# Side-chain changes in a minibinder against a Streptomyces SH3 domain-containing protein

The target was an SH3 domain-containing protein from Streptomyces.

Target sequence: MPYGTVTAPSGVYERQYPSTDSHILGGLAYRAQVGLKCKVRAQNIDGNPVWYLLRDRQAWVAARYVANTGSVPYCNQV

Starting binder sequence: GRLSFDSEAADELTVEFDDDDRLVFEFRDKRDGRRYRIPVESEIYPGETPEEIFETYFRIIFPDARPR

In silico complex, binder last:
């Protein structure tokens, strides 16, 4: 079951939708680990259009700032 | 195809596919009153219909929504 680790020193925002225009629901600190449920391609962030849906809550994080521990399925595959 | 939905989080929710099989969600967020257009790329699997693709992504993005 894949986990992600936050790679950005300032952390990463948890968003309501896979877009930086969406509401900030919270944040994950640098090096925090979080379960990843699945991914979609949406807003491109610094060359990376992938966004992860968190496993334990309905929130999105930009994959550009998150390293994963394994293959994350697309959300239409789960 | 174009469909209309409501949820506790959004209204005027419509969903359509564009020419490249991208699923586009357009809606007004009830929290801030702003309109969003969120294109989401999907892969089409053998035997999967546009309605099934829509339902899957719709439930992922708006888990509490109901069709009108």
């Amino acid at each position: 079951m894949p986990y992600g680790t936050v790679t950005a020193p300032s952390g990463v925002y948890e968003r309501q939708y896979p877009s930086t225009d969406s509401h900030i629901l919270g944040g994950l600190a640098y090096r925090a680990q979080v379960g990843l449920k699945c991914k979609v391609r949406a807003q491109n962030i610094d060359g990376n259009p992938v966004w992860y849906l968190l496993r334990d809550r309905q929130a999105w994080v930009a994959a550009r700032y998150v390293a994963n521990t394994g293959s994350v399925p697309y959300c239409n595959q789960v | 195809g174009r469909l209309s939905f409501d949820s506790e989080a959004a209204d005027e929710l419509t969903v359509e596919f564009d020419d490249d099989d991208r699923l586009v969600f357009e809606f007004r967020d009830k929290r801030d009153g702003r309109r969003y257009r969120i294109p989401v790329e999907s892969e089409i699997y053998p035997g999967e219909t546009p309605e099934e693709i829509f339902e899957t992504y719709f439930r992922i993005i708006f888990p509490d929504a109901r069709p009108r």

All structures and outcomes described here were predicted by computation, and none was measured in an experiment.

## The binder's strands and loops

The first design carried V40D in the binder's third strand, and predicted affinity fell. Neither it nor the starting binder could be placed reliably on the target, so there were no contacts to compare. Aspartate is charged and forms strands less readily than valine, and either property may have hurt. The starting sequence remained the running best.

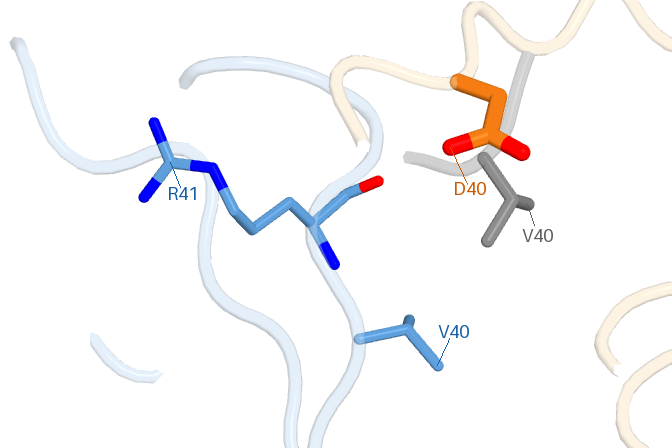
V40D is shown near target Val40 and Arg41, with the old side chain in gray, the new one in orange and target residues in blue. These views use one predicted model apiece and draw its polar contacts as dashes; only those that persist from model to model count as bonds in the text.

With Y45L, in a binder loop, predicted binding was essentially unchanged. Trading an aromatic ring and its hydroxyl for a smaller aliphatic side chain left the binding mode as uncertain as before, and the change was not kept.

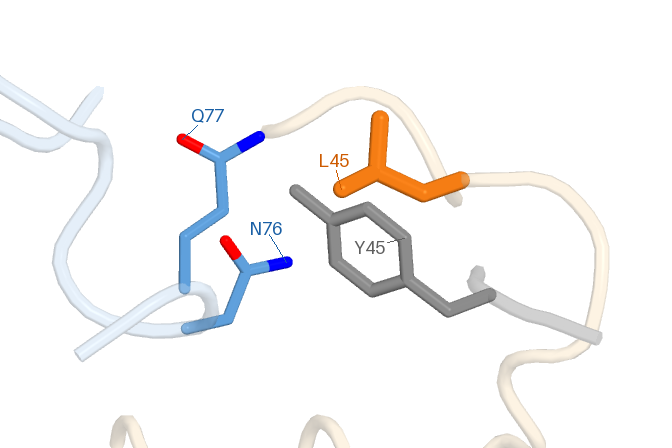
Y45L is shown with target Asn76 and Gln77.

The pair D29Q/R31E, in the binder's second strand and the loop after it, was predicted to weaken binding. One change removed a negative charge, while the other turned a positive charge negative. With no dependable model of the complex and both changes made together, the loss could not be assigned to either. Both were dropped.

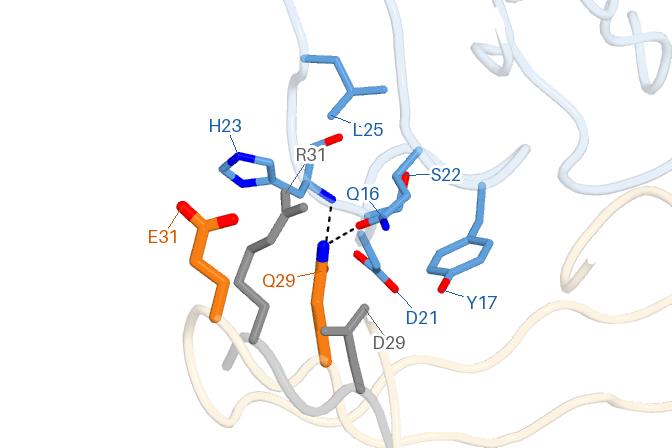
D29Q/R31E is shown with target Gln16, Tyr17, Asp21, Ser22, His23 and Leu25.

## The binder's helix and the surface around target Tyr17 and Trp60

I61L, in the binder's helix, was predicted to boost binding, and this design became the running best. The binder now took up a well-defined position, with its Leu61 resting against target Pro18. Leucine and isoleucine have the same size and similar hydrophobicity, so shape was the likely difference. Leucine branches farther from the backbone, which generally suits a helix and may also have fitted the proline ring better.

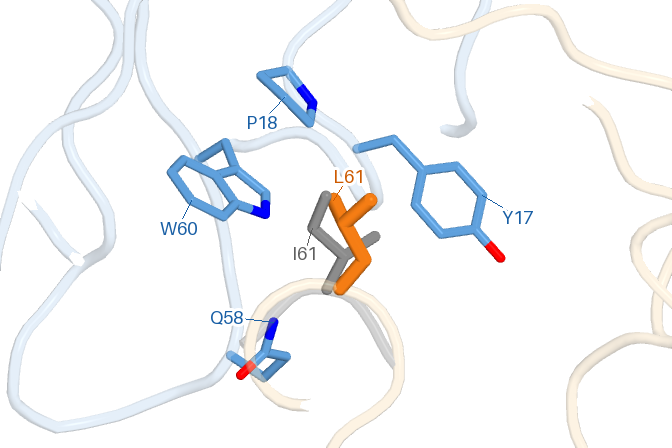
I61L is shown among target Tyr17, Pro18, Gln58 and Trp60.

At the neighboring helix position, I60Q reduced predicted binding. Binder Ile60 had lain against target Trp60 and Cys75 while its backbone hydrogen-bonded to target Gln58. With glutamine there, the complex was no longer modelled with confidence. A polar amide was probably a poor partner for that nonpolar surface, and isoleucine stayed.

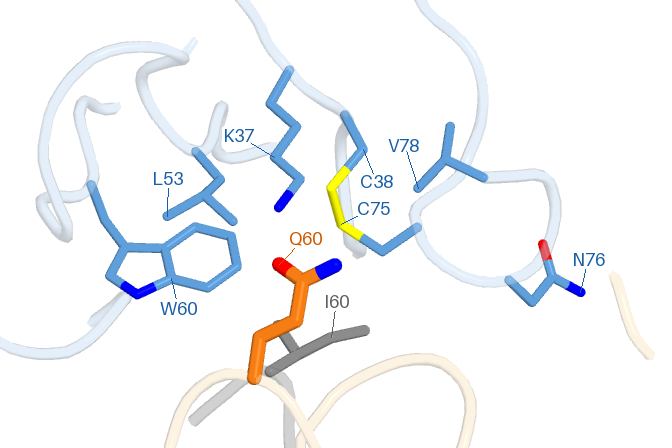
I60Q is shown with nearby target residues, including Leu53, Trp60, Cys75 and Asn76.

Predicted affinity fell sharply with D29Y, in the second strand. Binder Asp29 had formed a hydrogen bond with target Tyr17, whereas the tyrosine variant had no trustworthy placement. The lost bond, the lost charge or crowding by the much larger ring could each have contributed. The earlier design containing D29Q had also lost ground, although it did not test this position alone.

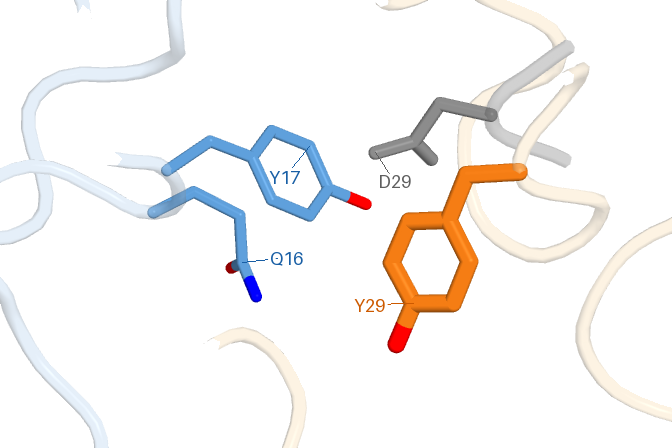
D29Y is overlaid on the earlier design's pose, beside target Gln16 and Tyr17.

E12D/L61I shortened an acidic loop residue and restored isoleucine in the helix, and predicted affinity decreased. Binder Glu12 had made no lasting contact with the target, while Leu61 had met target Pro18. After the changes, the binder's placement became uncertain again. The reversal at position 61 was the likelier cause, since leucine alone had already outperformed isoleucine, but an effect of E12D could not be excluded.

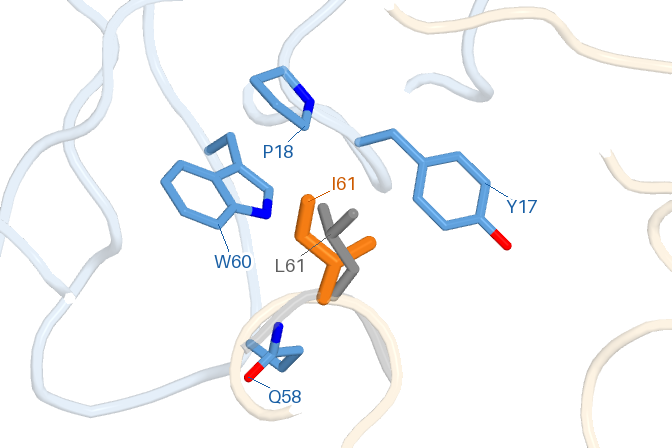
L61I is shown among target Tyr17, Pro18, Gln58 and Trp60.

## Around target Asn76, Arg41 and Gln58

Predicted affinity rose with S42V/Y45V, both in the loop following the third strand, and the pair joined Leu61 in the running best. Binder Ser42 had hydrogen-bonded to target Asn76, and binder Tyr45 had leaned on target Asn76 and Gln77, with a hydrogen bond to the latter. Neither valine engaged the target consistently.

Elsewhere, binder Leu61 gained contact with target Trp60. Binder Tyr36 lost its packing against target Asp21, binder Val40 lost contact with target Val40, and the backbone of binder Glu43 gave up a hydrogen bond to target Asn76. These contacts did not readily explain the gain. Exposed hydrogen bonds often contribute little because water competes for them, so the lost ones may have been cheap to give up. Neither valine could be credited separately.

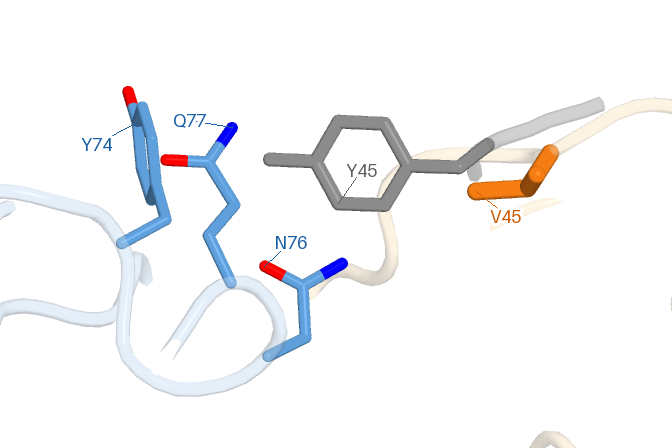
Y45V is shown with target Tyr74, Asn76 and Gln77.

Back in the helix, I60A was predicted to diminish binding. Alanine kept the backbone hydrogen bond to target Gln58 and still reached target Trp60 and Cys75. Binder Ile38 lost contact with target Pro18, while binder Val40 regained target Val40, and binder Tyr36 settled against target Asp21 and bonded to its backbone. A methyl group buries less surface than isoleucine, which probably accounted for the loss. Together with I60Q, this suggested that position 60 needed both bulk and nonpolar character.

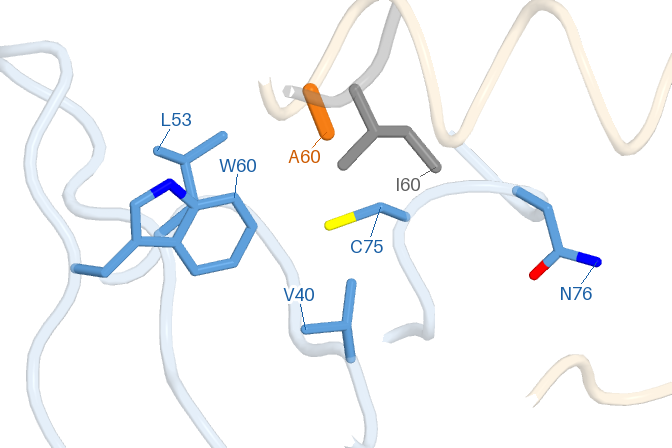
I60A is shown with target Val40, Leu53, Trp60, Cys75 and Asn76.

E41D, in the third strand, left predicted binding about the same and was not adopted. Both acids lay against target Arg41, formed a salt bridge with it and paired with it backbone to backbone. The shorter side chain kept the charge, and main-chain pairing depends little on side-chain length, which plausibly explained the tolerance.

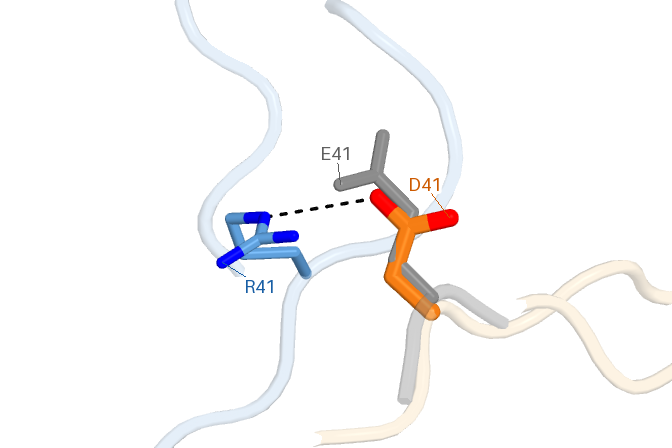
E41D is shown beside target Arg41.

P63R, in the loop after the helix, made no appreciable difference to predicted affinity. Arginine rested on target Gln58 as proline had. Binder Tyr36 picked up contact with target Asp21, and binder Leu61 lost its contact with target Trp60. That such different residues performed alike suggested a permissive position, and proline was retained.

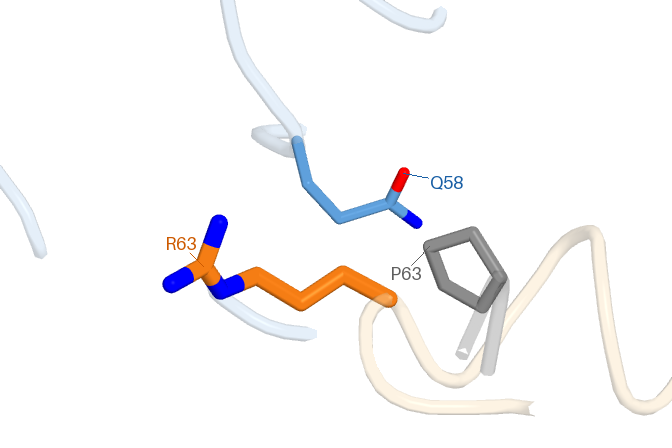
P63R is shown beside target Gln58.

## The target loops carrying Tyr17 and Asn76

Y36L, in the third strand, was predicted to strengthen binding greatly and was carried into the running best. Binder Tyr36 had only grazed target Asp21, Ser22 and His23, whereas leucine nestled against target Tyr17, Asp21 and Ser22. Binder Arg34 also gained a hydrogen bond to the backbone of target Asp21. The smaller side chain apparently let the strand fit this loop more snugly.

The hydrogen bond from binder Asp29 to target Tyr17 disappeared in the same design. It was therefore dispensable here, which hinted that D29Y had suffered from more than the loss of that bond.

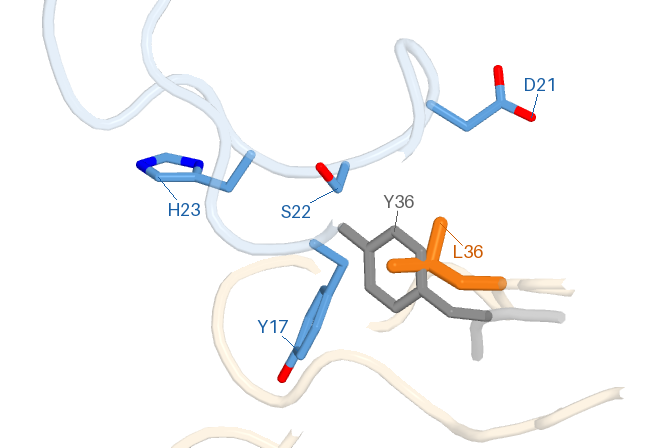
Y36L is shown with target Tyr17, Asp21, Ser22 and His23.

Predicted binding was practically unchanged by E43D. Binder Glu43, in the loop after the third strand, had hydrogen-bonded to target Asn76, and the shorter aspartate scarcely reached that residue. The bond seemed to be worth little, and the running best stayed as it was.

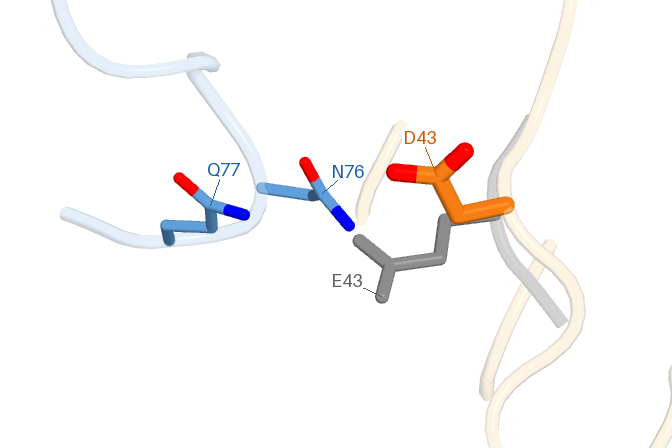
E43D is shown with target Asn76 and Gln77.

The helix change L61Q brought a large decrease in predicted affinity. Binder Leu61 had sat against target Pro18 and Trp60, and with glutamine no reliable binding mode remained. Glutamine is similar in size, but its amide needs hydrogen-bond partners that these ring surfaces were unlikely to supply. Set beside the isoleucine designs, this suggested that position 61 was sensitive to polarity as well as shape.

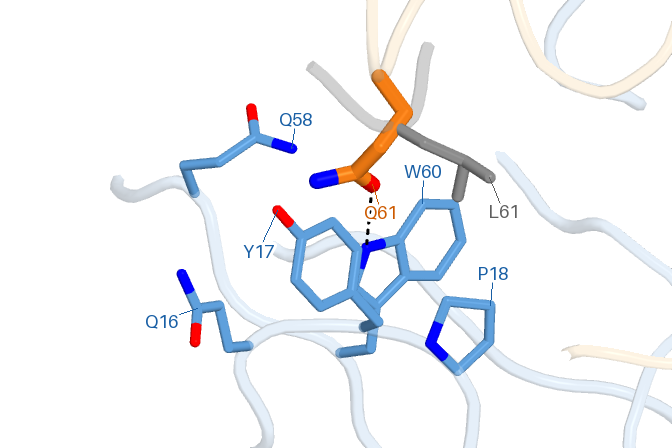
L61Q is shown among target Gln16, Tyr17, Pro18, Gln58 and Trp60.

With E43H, predicted affinity held roughly steady. Histidine bonded to target Asn76 through the backbone, in place of the glutamate's hydrogen bond, and binder Leu61 lost contact with target Trp60. Neither the length nor the negative charge of binder Glu43 appeared important in this background. The change was not kept.

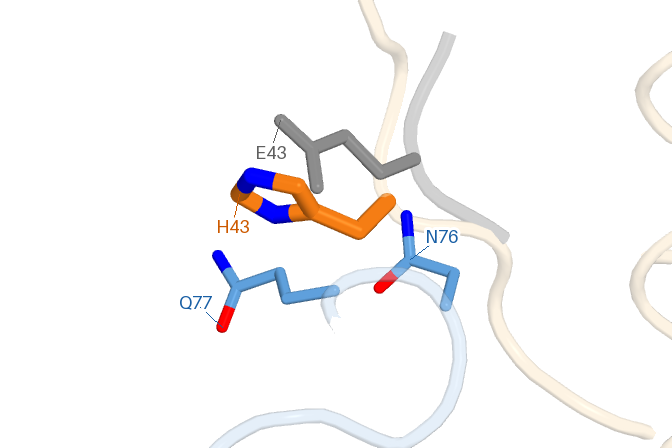
E43H is shown with target Asn76 and Gln77.

## Along the binder's helix

T56Q was predicted to weaken binding. Binder Thr56 had fitted against target Asn76, but glutamine made only glancing contact despite being longer. The compact threonine probably suited this close approach better than a flexible side chain able to turn toward solvent, and it stayed in place.

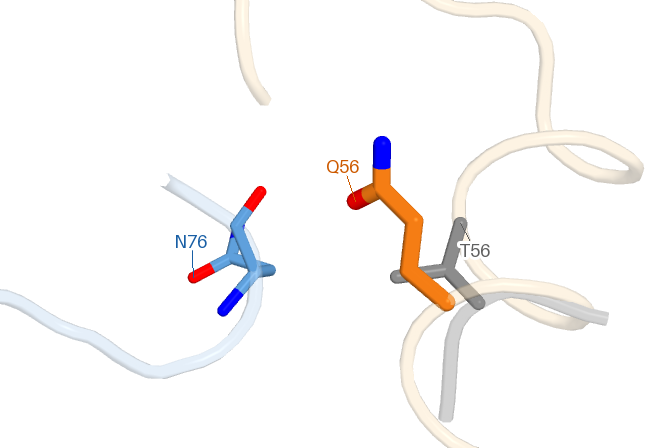
T56Q is shown beside target Asn76.

Predicted affinity increased markedly with F58A, and this design became the running best. Neither phenylalanine nor alanine at this helix position kept up any contact with the target, so the effect was presumably indirect. Binder Glu43 gained a salt bridge with target Arg41, contact with target Tyr74 and a backbone hydrogen bond to target Asn76, while binder Leu61 lost contact with target Trp60. Removing the bulky ring may have let the helix and loop settle differently, though the contacts did not establish that mechanism.

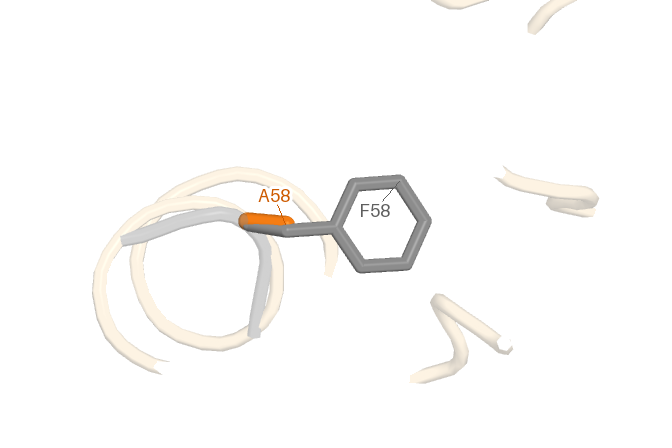
F58A is shown with no target residue close enough to be drawn.

## What this target wanted from a binder

The best design overall combined Y36L/S42V/Y45V/F58A/I61L. Its predicted binding was greatly improved over the start, and its interface was modelled with confidence.

Final binder sequence: GRLSFDSEAADELTVEFDDDDRLVFEFRDKRDGRRLRIPVEVEIVPGETPEEIFETYARILFPDARPR

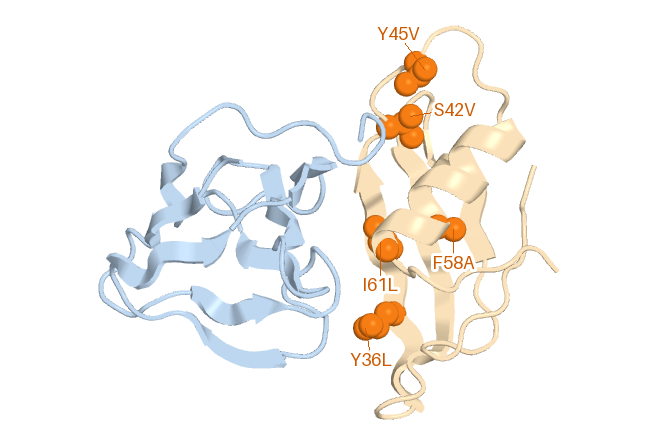
The whole final complex is shown with the target in pale blue, the binder in pale orange and the side chains that differ from the start as orange spheres.

The predictions favored nonpolar cover for the target loop around Tyr17 and Pro18. Binder Phe27, Leu36, Ile38, Leu61 and Phe62 gathered on target Tyr17, with Ile38 and Leu61 also reaching target Pro18. Leucine was preferred to tyrosine at position 36, and to isoleucine or glutamine at position 61. Farther along that loop, binder Arg34 bonded to the backbone of target Asp21, and binder Arg31 lay against target His23.

Toward target Trp60, Cys75 and Asn76, the predictions favored a sizeable hydrophobic residue at binder position 60 and a compact threonine at 56, with binder Tyr57 adding a hydrogen bond to target Asn76. At the strand edge, binder Val40 met target Val40, and binder Glu41 paired with the backbone of target Arg41, a role that aspartate filled equally well. Away from direct contact, alanine was preferred to phenylalanine at position 58, and valines at 42 and 45 were favored as a pair.

Binder positions 43 and 63 tolerated the replacements tried, although 43 was varied only before F58A gave it new partners. The predictions argued against glutamine at 56, 60 or 61, alanine at 60, aspartate at 40 and tyrosine at 29. Overall, they favored well-fitted nonpolar side chains over the preservation of every side-chain hydrogen bond.